The target is the small ribosomal subunit protein bS6 from Chloroflexota, possibly a single domain of it. The site is a face of its β-sheet with the adjoining loops, where hydrophobic side chains lie among charged ones.

Target sequence: MRDYELMLILHPDVDSERMTVVLDRIRRVISNSGGDIIEEENWGKKRLAFKIANQTDANYHIVSISMDPSLSAELENSLNLLDDVIRHMLVRQEEVAV

The starting design is a 76-residue minibinder: QVDFEKYLSFFVKDENGKPSGDEKALKIIAKKISKLSEQDAFDVLNYWMEKGVDEERIKLAKKYIRDLYRRNNGKQ

Folding the sequences together gives this model.
Amino acid sequence: MRDYELMLILHPDVDSERMTVVLDRIRRVISNSGGDIIEEENWGKKRLAFKIANQTDANYHIVSISMDPSLSAELENSLNLLDDVIRHMLVRQEEVAV
Amino acid sequence: QVDFEKYLSFFVKDENGKPSGDEKALKIIAKKISKLSEQDAFDVLNYWMEKGVDEERIKLAKKYIRDLYRRNNGKQ
């Protein structure tokens, strides 16, 4: 089990219901090995400096997750299939050893 | 192969319309970049300069990336 930060860049029209669908998909993938969403931070709609999927705006949502590293490819593949997720960045966090 | 376009997608327009990034976003992106080879990281940063990303944001990202490479090389 490792900690990850997942930056989601979502279609500008995503509302709370569509956000819940995205988050539920994430939970389904990572829960297979006991993973879960630890924290969420909604950064809101932002004006893109460079268009993504022909959009000039996007909703930014940051999700902290705990998951088995073996699931990272499946998680990213699942996110690539969601039309509301126009980009994502999954980053493994490193912790100082105790 | 590095997807340079993906690393641009986290910049937003500032109040003056310039491509810039929130400090939190830069920290996340720097962590991702620090997992690349140093040559690939250099290429990403050069791509940002070619696209007109704000120089102060690039300098801040370089600082974060260098600090992370020091940690990744152990506690030296």
């Amino acid at each position: 089990m490792r900690d990850y930060e997942l930056m989601l860049i979502l279609h500008p029209d995503v509302d709370s219901e569509r956000m819940t669908v995205v988050l539920d998909r994430i939970r389904r993938v990572i829960s297979n090995s006991g993973g879960d969403i630890i924290e969420e931070e909604n950064w809101g709609k932002k004006r893109l400096a460079f268009k993504i999927a022909n959009q000039t705006d996007a909703n930014y949502h940051i999700v902290s997750i705990s998951m088995d590293p073996s699931l990272s490819a499946e998680l990213e593949n699942s996110l690539n299939l969601l039309d509301d997720v126009i980009r994502h960045m999954l980053v493994r966090q490193e912790e100082v050893a105790v | 192969q590095v997807d340079f376009e993906k690393y641009l997608s986290f910049f937003v327009k500032d109040e003056n319309g310039k491509p810039s990034g929130d400090e939190k976003a830069l920290k996340i992106i720097a962590k991702k970049i620090s997992k690349l080879s140093e040559q690939d990281a250099f290429d990403v940063l050069n791509y940002w300069m070619e696209k007109g990303v704000d120089e102060e944001r690039i300098k801040l990202a370089k600082k974060y990336i260098r600090d992370l490479y020091r940690r990744n090389n152990g506690k030296q």

All structures and binding outcomes here are computed, not measured. Each mutant is built on the template, meaning the best design so far, and compared with it. Replacements are always in the binder.

## Mutant 1

In p.Ser9Val + p.Pro19Phe, the binder gives up a helix 1 serine lying against target Ile52 and Arg87, and a strand 2 proline resting on target Ala49 and Phe50. The mutant scores below the template. No reliable pose emerges, so crowding by the larger side chains is only a guess.

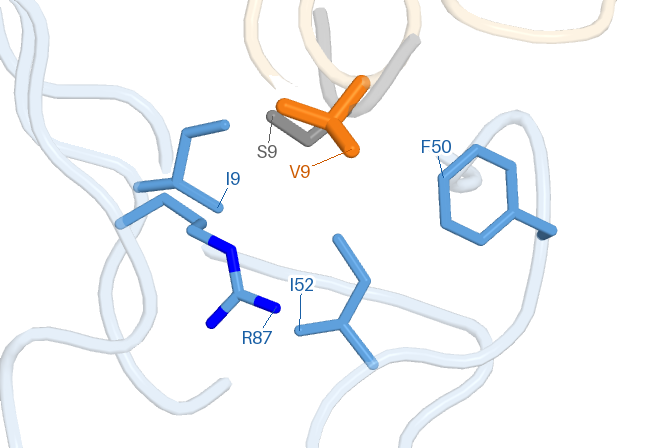
Close-up of p.Ser9Val near target Ile52 and Arg87, with the old side chain gray, the new one orange and target residues blue. Throughout, dashed lines are the polar contacts of just the one model drawn; the description keeps to bonds found in a majority of the models.

## Mutant 2

Both replacements in p.Ala25Gly + p.Lys32Leu fall in helix 2. Ala25 touches target Trp43, while Lys32 lies across target Met89 and Val91 and hydrogen-bonds to the backbone of Leu90. Computed binding goes down, and the binder's placement becomes uncertain. Glycine may loosen the helix, and leucine cannot supply lysine's hydrogen bond.

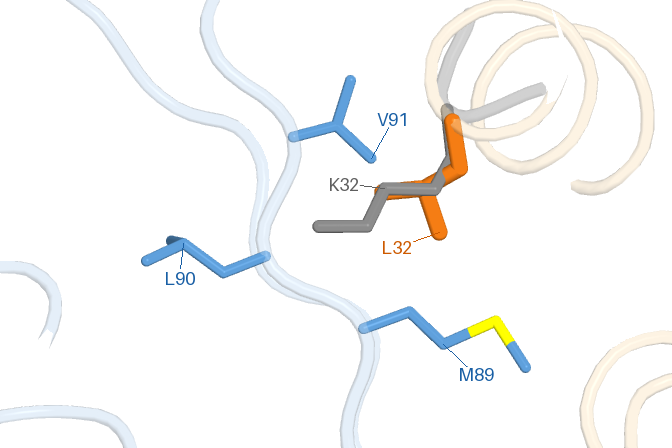
Close-up of p.Lys32Leu with target Met89, Leu90 and Val91.

## Mutant 3

Next, p.Lys24Ile + p.Lys31Asp replaces two helix 2 lysines. Lys24 pairs with target Glu41 and leans on Trp43, and Lys31 pairs with target Glu5. The change is predicted to destabilize the complex, leaving no trustworthy pose. Neither new residue can keep its salt bridge, and aspartate would probably repel the target's glutamate.

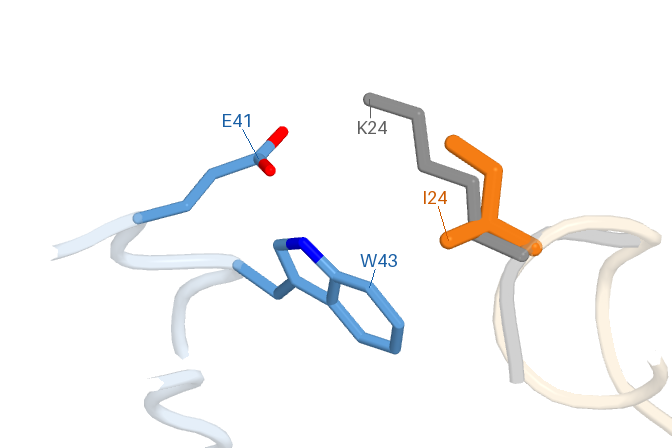
The p.Lys24Ile replacement, laid onto the template's pose, beside target Glu41 and Trp43.

## Mutant 4

With p.Lys24Glu + p.Ala25Leu + p.Lys75Tyr, both binder residues on target Trp43 change, including the partner of target Glu41. Lys75, in helix 4, only grazes target Ala97. This combination scores below the template and cannot be placed with confidence. Charge reversal opposite Glu41 is a plausible cause, though it is not tested alone.

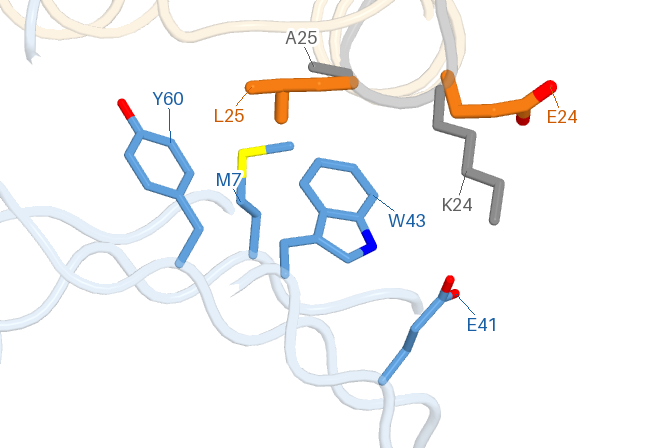
The p.Lys24Glu + p.Ala25Leu pair, laid onto the template's pose, near target Glu41 and Trp43.

## Mutant 5

The pair p.Ser9Gly + p.Val12Asp alters the serine beside target Ile52 and Arg87, and a strand 1 valine nestled against target Lys46, Arg47 and Tyr60. Computed binding goes down, with no dependable pose. Despite the positive neighbors, position 12 may need nonpolar contact with their long stems and the tyrosine ring. Glycine could also weaken helix 1.

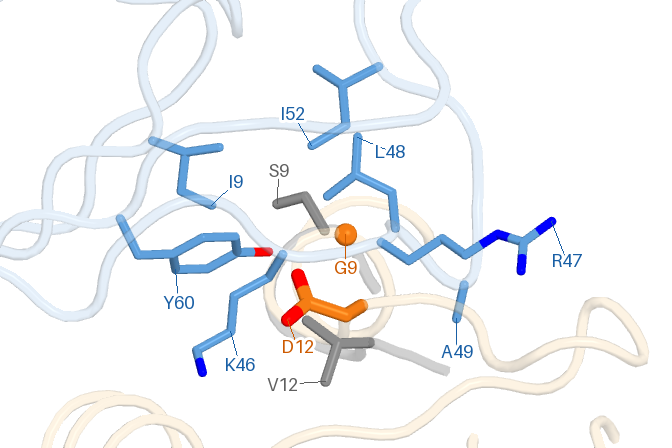
The p.Ser9Gly + p.Val12Asp pair, laid onto the template's pose, with target Lys46, Arg47, Ile52 and Tyr60.

## Mutant 6

The single replacement p.Lys13Leu is in strand 1. Lys13 forms a backbone hydrogen bond with target Arg47 and touches both it and Ala49, but holds its positive charge close to the arginine's. Leucine is predicted to stabilize the complex, and this mutant becomes the template.

The backbone bond and packing survive, so the gain probably comes from keeping a nonpolar contact while removing the repulsion. Elsewhere, binder Phe10 gains a backbone hydrogen bond to target Tyr60 and binder Ile29 reaches target Met89, while binder Ile28 leaves target Trp43.

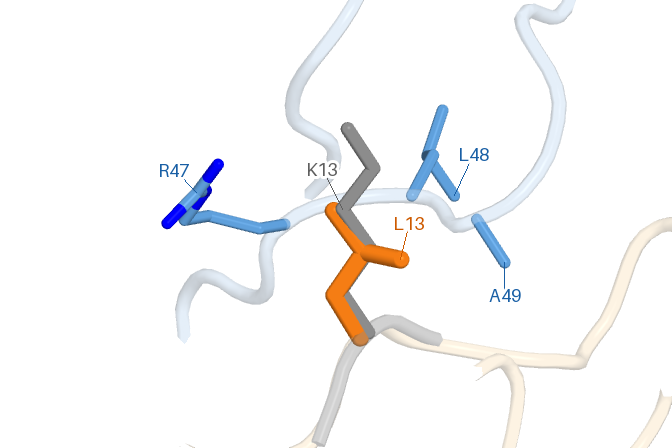
Close-up of p.Lys13Leu with target Arg47, Leu48 and Ala49.

## Mutant 7

In the present template, the lysine changed by p.Lys31Arg rests on target Val91 and hydrogen-bonds to Gln93. The mutant scores level with the template and is not carried forward. Arginine trades those contacts for a salt bridge to target Glu5, apparently an even exchange.

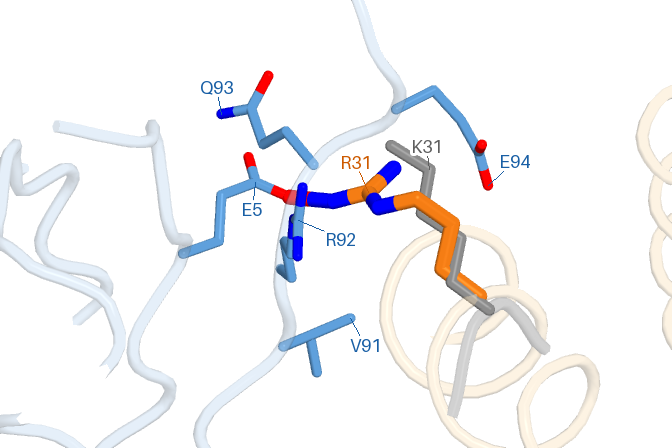
Close-up of p.Lys31Arg with target Glu5, Val91 and Gln93.

## Mutant 8

In p.Leu8Phe + p.Pro19Asp + p.Asp22Gln, the first two positions both press on target Phe50, and Pro19 also meets target Ala49. Asp22, in a loop, has no lasting partner. Computed binding goes down sharply, and no convincing pose remains. A charge against this hydrophobic target loop is likely costly, and the larger ring at position 8 may add strain.

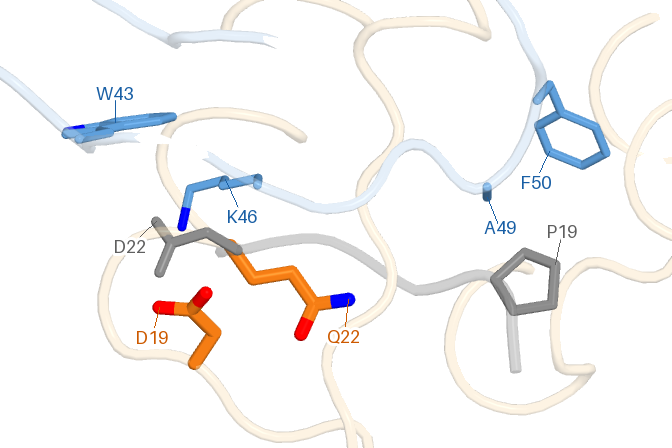
The p.Pro19Asp + p.Asp22Gln pair, laid onto the template's pose, with target Trp43, Lys46, Ala49 and Phe50.

## Mutant 9

The set p.Leu13Asn + p.Ile29Met + p.Lys51Arg changes the leucine on target Arg47 and Ala49, a helix 2 isoleucine on target Met89, and a helix 3 lysine on target Phe50. It scores below the template, without a reliable pose. Asparagine offers less nonpolar surface than leucine and suits strands poorly, but the other replacements may share responsibility.

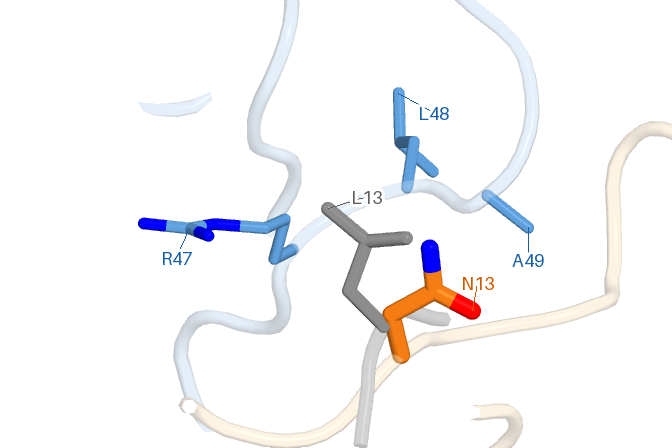
Close-up of p.Leu13Asn beside target Arg47 and Ala49.

## Mutant 10

For p.Ser9Pro + p.Leu13Phe + p.Lys35Leu, the outgoing residues are the serine on target Ile52, the leucine on target Arg47 and Ala49, and a helix 2 lysine paired with target Glu94. Together they make a change predicted to destabilize the complex, and the pose is unresolved. Proline may distort helix 1, or phenylalanine may be too bulky beside the arginine.

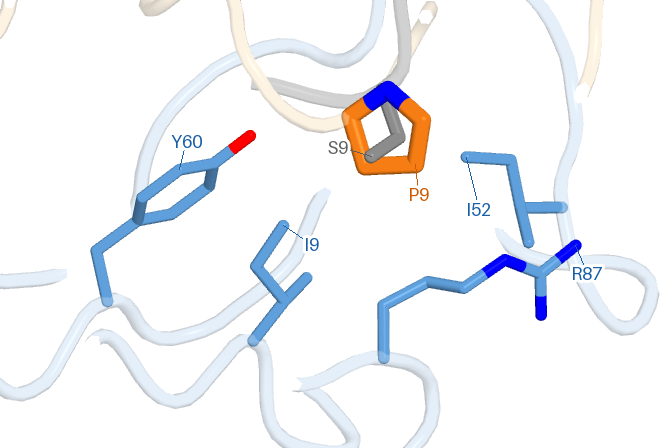
Close-up of p.Ser9Pro with target Ile9, Ile52, Tyr60 and Arg87.

## Mutant 11

Here p.Ser9Asp stands alone, replacing the serine that touches target Ile52. Computed binding goes down. Target Arg87 is nearby as a possible partner for the acid, but without a credible pose there are no contacts to explain the result.

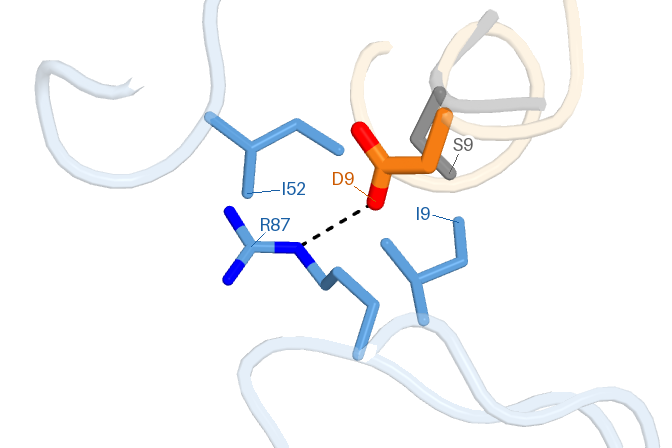
Close-up of p.Ser9Asp near target Ile9, Ile52 and Arg87.

## Mutant 12

The combination p.Glu5Gln + p.Ser9Asp + p.Lys31Arg joins two earlier replacements with one at the binder's own Glu5, which makes no consistent contact. Ser9 touches target Ile52, and Lys31 meets target Val91 and Gln93. This mutant scores above the template and takes its place.

Asp9 stays on Ile52 and forms a salt bridge with target Arg87. Arg31 bridges to target Glu5 while touching Val91, and Gln5 brushes target Phe50. Binder Phe10 also reaches Arg87, while binder Phe11 leaves Phe50. Since neither Asp9 nor Arg31 helps alone, the gain seems to depend on context. Removing a negative charge one helical turn from Asp9 may make it easier to accommodate, but Gln5 is never tested separately.

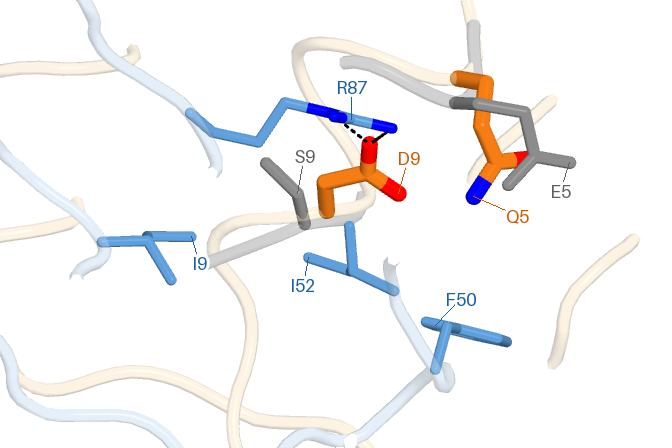
Close-up of p.Glu5Gln + p.Ser9Asp with target Phe50, Ile52 and Arg87.

## Mutant 13

In p.Leu13Glu + p.Ile29Val + p.Lys51Met, the leucine lies on target Arg47 and Ala49, the isoleucine on target Met7 and Met89, and the lysine on target Phe50. The result scores below the template.

Glu13 and Met51 keep their predecessors' contacts, but Glu13 shows no salt bridge to Arg47, and the shorter Val29 no longer reaches Met7. Binder Phe10 loses target Tyr60, Arg87 and His88, although binder Asp9 picks up contacts with the first two. Poorer hydrophobic packing may explain the drop.

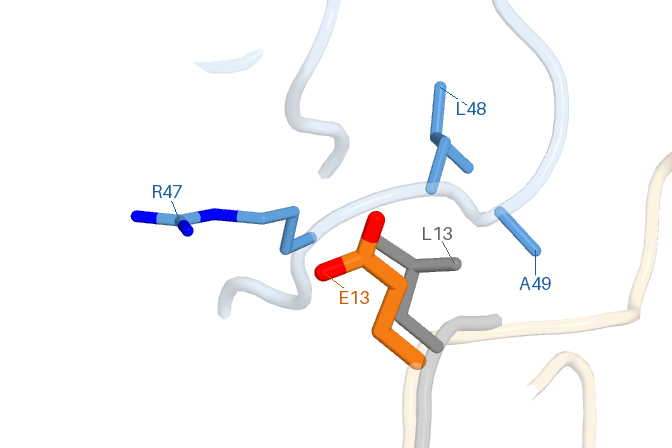
Close-up of p.Leu13Glu with target Arg47, Leu48 and Ala49.

## Mutant 14

The replacement p.Arg31Tyr removes the arginine that pairs with target Glu5 and touches Val91. It is predicted to destabilize the complex. Tyrosine keeps Val91, reaches target Glu95 and Val96, and hydrogen-bonds to Glu95. These additions apparently do not make up for losing a positive charge beside an acidic part of the target.

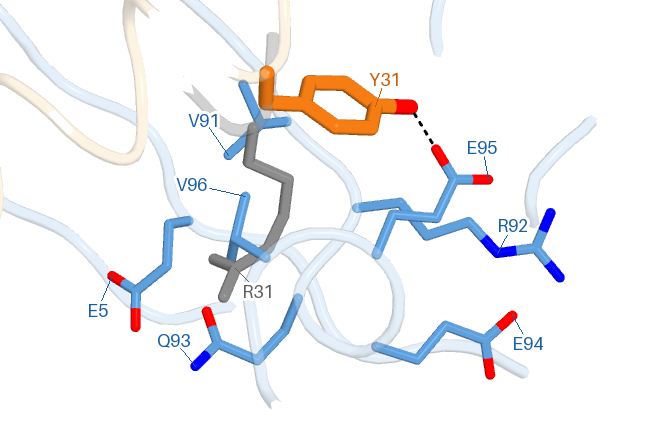
Close-up of p.Arg31Tyr with target Glu5, Val91, Glu95 and Val96.

## Mutant 15

With p.Pro19Ile + p.Ala25Pro, the proline on target Ala49 and Phe50 and the alanine on target Trp43 both change. Computed binding goes up, making this the new template.

Ile19 keeps both contacts, and its branched side chain suits a strand. Pro25 sits near the start of helix 2, where proline is often tolerated, and touches target Met7 and Ile62 as well as Trp43. Binder Asp22 now meets Trp43 and pairs with target Lys46, and binder Lys24 reaches Ile62, while binder Lys51 leaves Phe50. A closer fit around Trp43 is a likely benefit, though the two replacements cannot be credited separately.

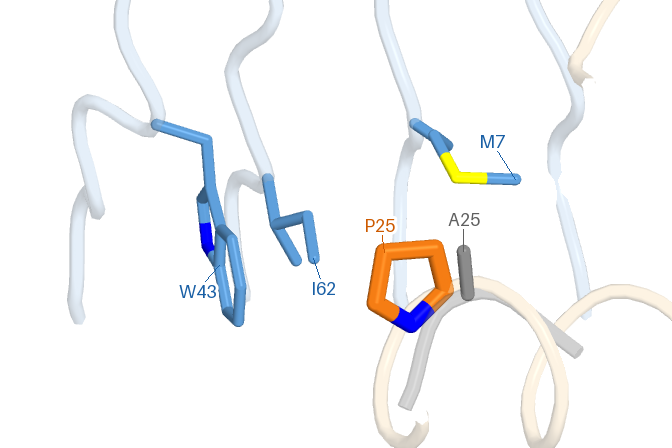
Close-up of p.Ala25Pro with target Met7, Trp43 and Ile62.

## Mutant 16

The trio p.Phe11Tyr + p.Ile19Gly + p.Asp22Ala affects a loop residue whose backbone bonds to target Ala49, the isoleucine on target Ala49 and Phe50, and the aspartate that meets target Trp43 and Lys46. The mutant scores far below the template.

Tyr11 touches Ala49 without the backbone bond, Gly19 makes no lasting contact, and Ala22 loses the salt bridge and only skims Trp43. Losing strand pairing, hydrophobic cover and a charge pair together probably accounts for the large fall.

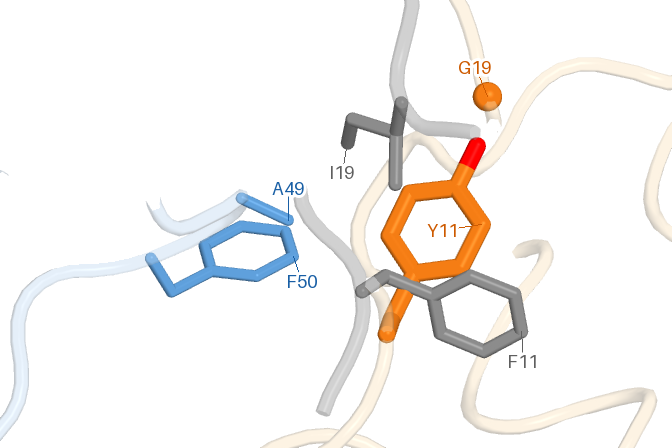
Close-up of p.Phe11Tyr + p.Ile19Gly beside target Ala49 and Phe50.

## Mutant 17

On its own, p.Lys32Phe replaces the lysine that spans target Met89 and Val91 and hydrogen-bonds to the Leu90 backbone. Computed binding goes down steeply. The ring still touches both hydrophobic residues, but the hydrogen bond is gone. Lysine seems suited here because its stem packs while its tip bonds to the backbone, which also fits the result with leucine in mutant 2.

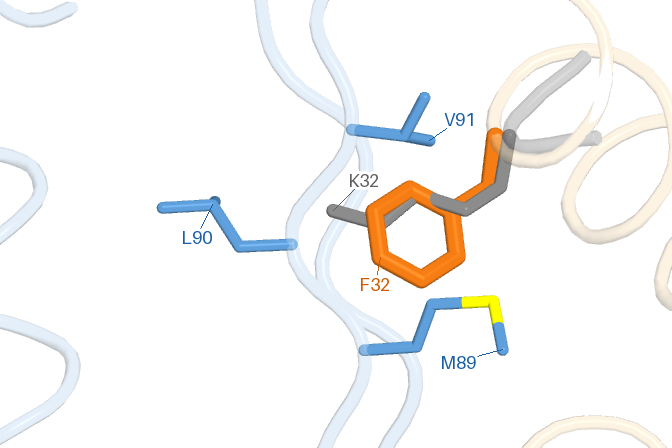
Close-up of p.Lys32Phe with target Met89, Leu90 and Val91.

## Mutant 18

In p.Asp22Glu + p.Lys62Val, the aspartate touches target Trp43 and pairs with Lys46, while the binder's Lys62, in helix 4, makes no regular target contact. The pair is predicted to destabilize the complex. Glu22 stays on Trp43 but loses the salt bridge, suggesting that length matters as well as charge. Val62 also stays off the target, but could disturb its helix.

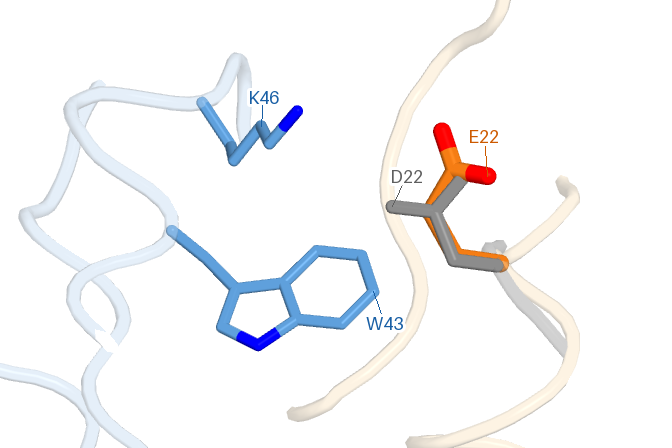
Close-up of p.Asp22Glu with target Trp43 and Lys46.

## Mutant 19

The set p.Gly21Ile + p.Lys35Glu + p.Phe42Glu lies mostly outside the interface. Gly21 in a loop and Phe42 in helix 3 have no persistent target contact, and Lys35 now only brushes target Glu94. The mutant scores above the template and replaces it.

Ile21 and Glu42 remain off the target, Glu35 grazes target Arg92, and binder Arg31 leaves target Val91. These contacts do not explain the gain, which may arise from the binder's fold or overall charge.

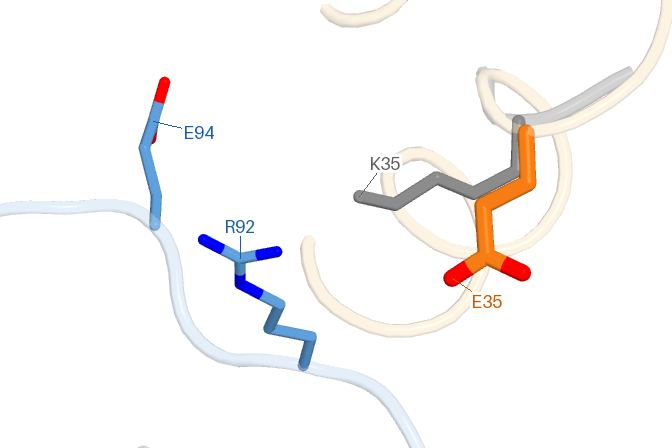
Close-up of p.Lys35Glu with target Arg92 and Glu94.

## What the target favors

Mutant 19 is the best design overall. It scores far above the starting design, has a confidently predicted interface, and carries the replacements from mutants 6, 12, 15 and 19.

Final sequence: QVDFQKYLDFFVLDENGKISIDEKPLKIIARKISELSEQDAEDVLNYWMEKGVDEERIKLAKKYIRDLYRRNNGKQ

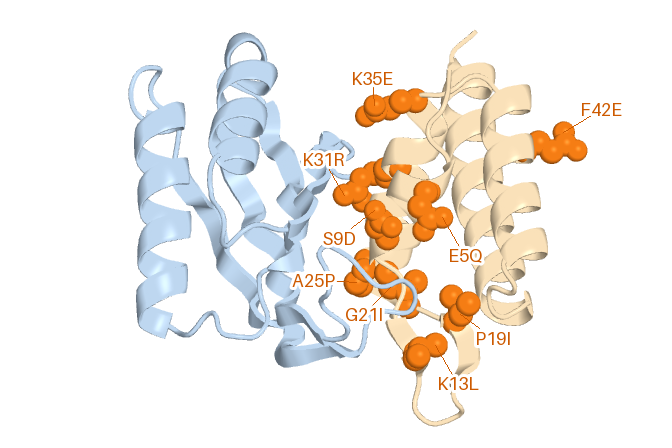
The whole final complex, with the target pale blue, the binder pale orange and side chains that differ from the start as orange spheres.

The predictions favor a binder that pairs its backbone with target Arg47 and Ala49, here through positions 13 and 11, and surrounds that pairing with nonpolar side chains. Binder Val12 and Leu13 cover the Arg47 region, while Leu8 and Ile19 cover target Phe50. On the sheet, binder Phe10 sits among target Met7, Ile9 and Met89, and binder Pro25, Ile28 and Ile29 spread across target Trp43, Ile62, Met7, Met89 and Val91. Several of these binder residues are never varied, so their roles are inferred from contacts alone.

Around this core, the models favor matched charges. Binder Lys24, Arg31 and Arg71 pair with target Glu41, Glu5 and Glu94, respectively, and the short acid Asp22 pairs with target Lys46. Binder Asp9 pairs with target Arg87, but is favored only in combination with Gln5 and Arg31. Position 32 appears to need lysine's blend of a nonpolar stem and a tip that bonds to the target's Leu90 backbone.

The clearest things to avoid, judging from single replacements, are lysine at position 13 beside target Arg47, tyrosine in place of the positive charge at 31, and phenylalanine at 32. With less certainty, since they come in combinations, the predictions also disfavor acids at binder positions 12, 19 and 24, and glycine where a side chain covers the target.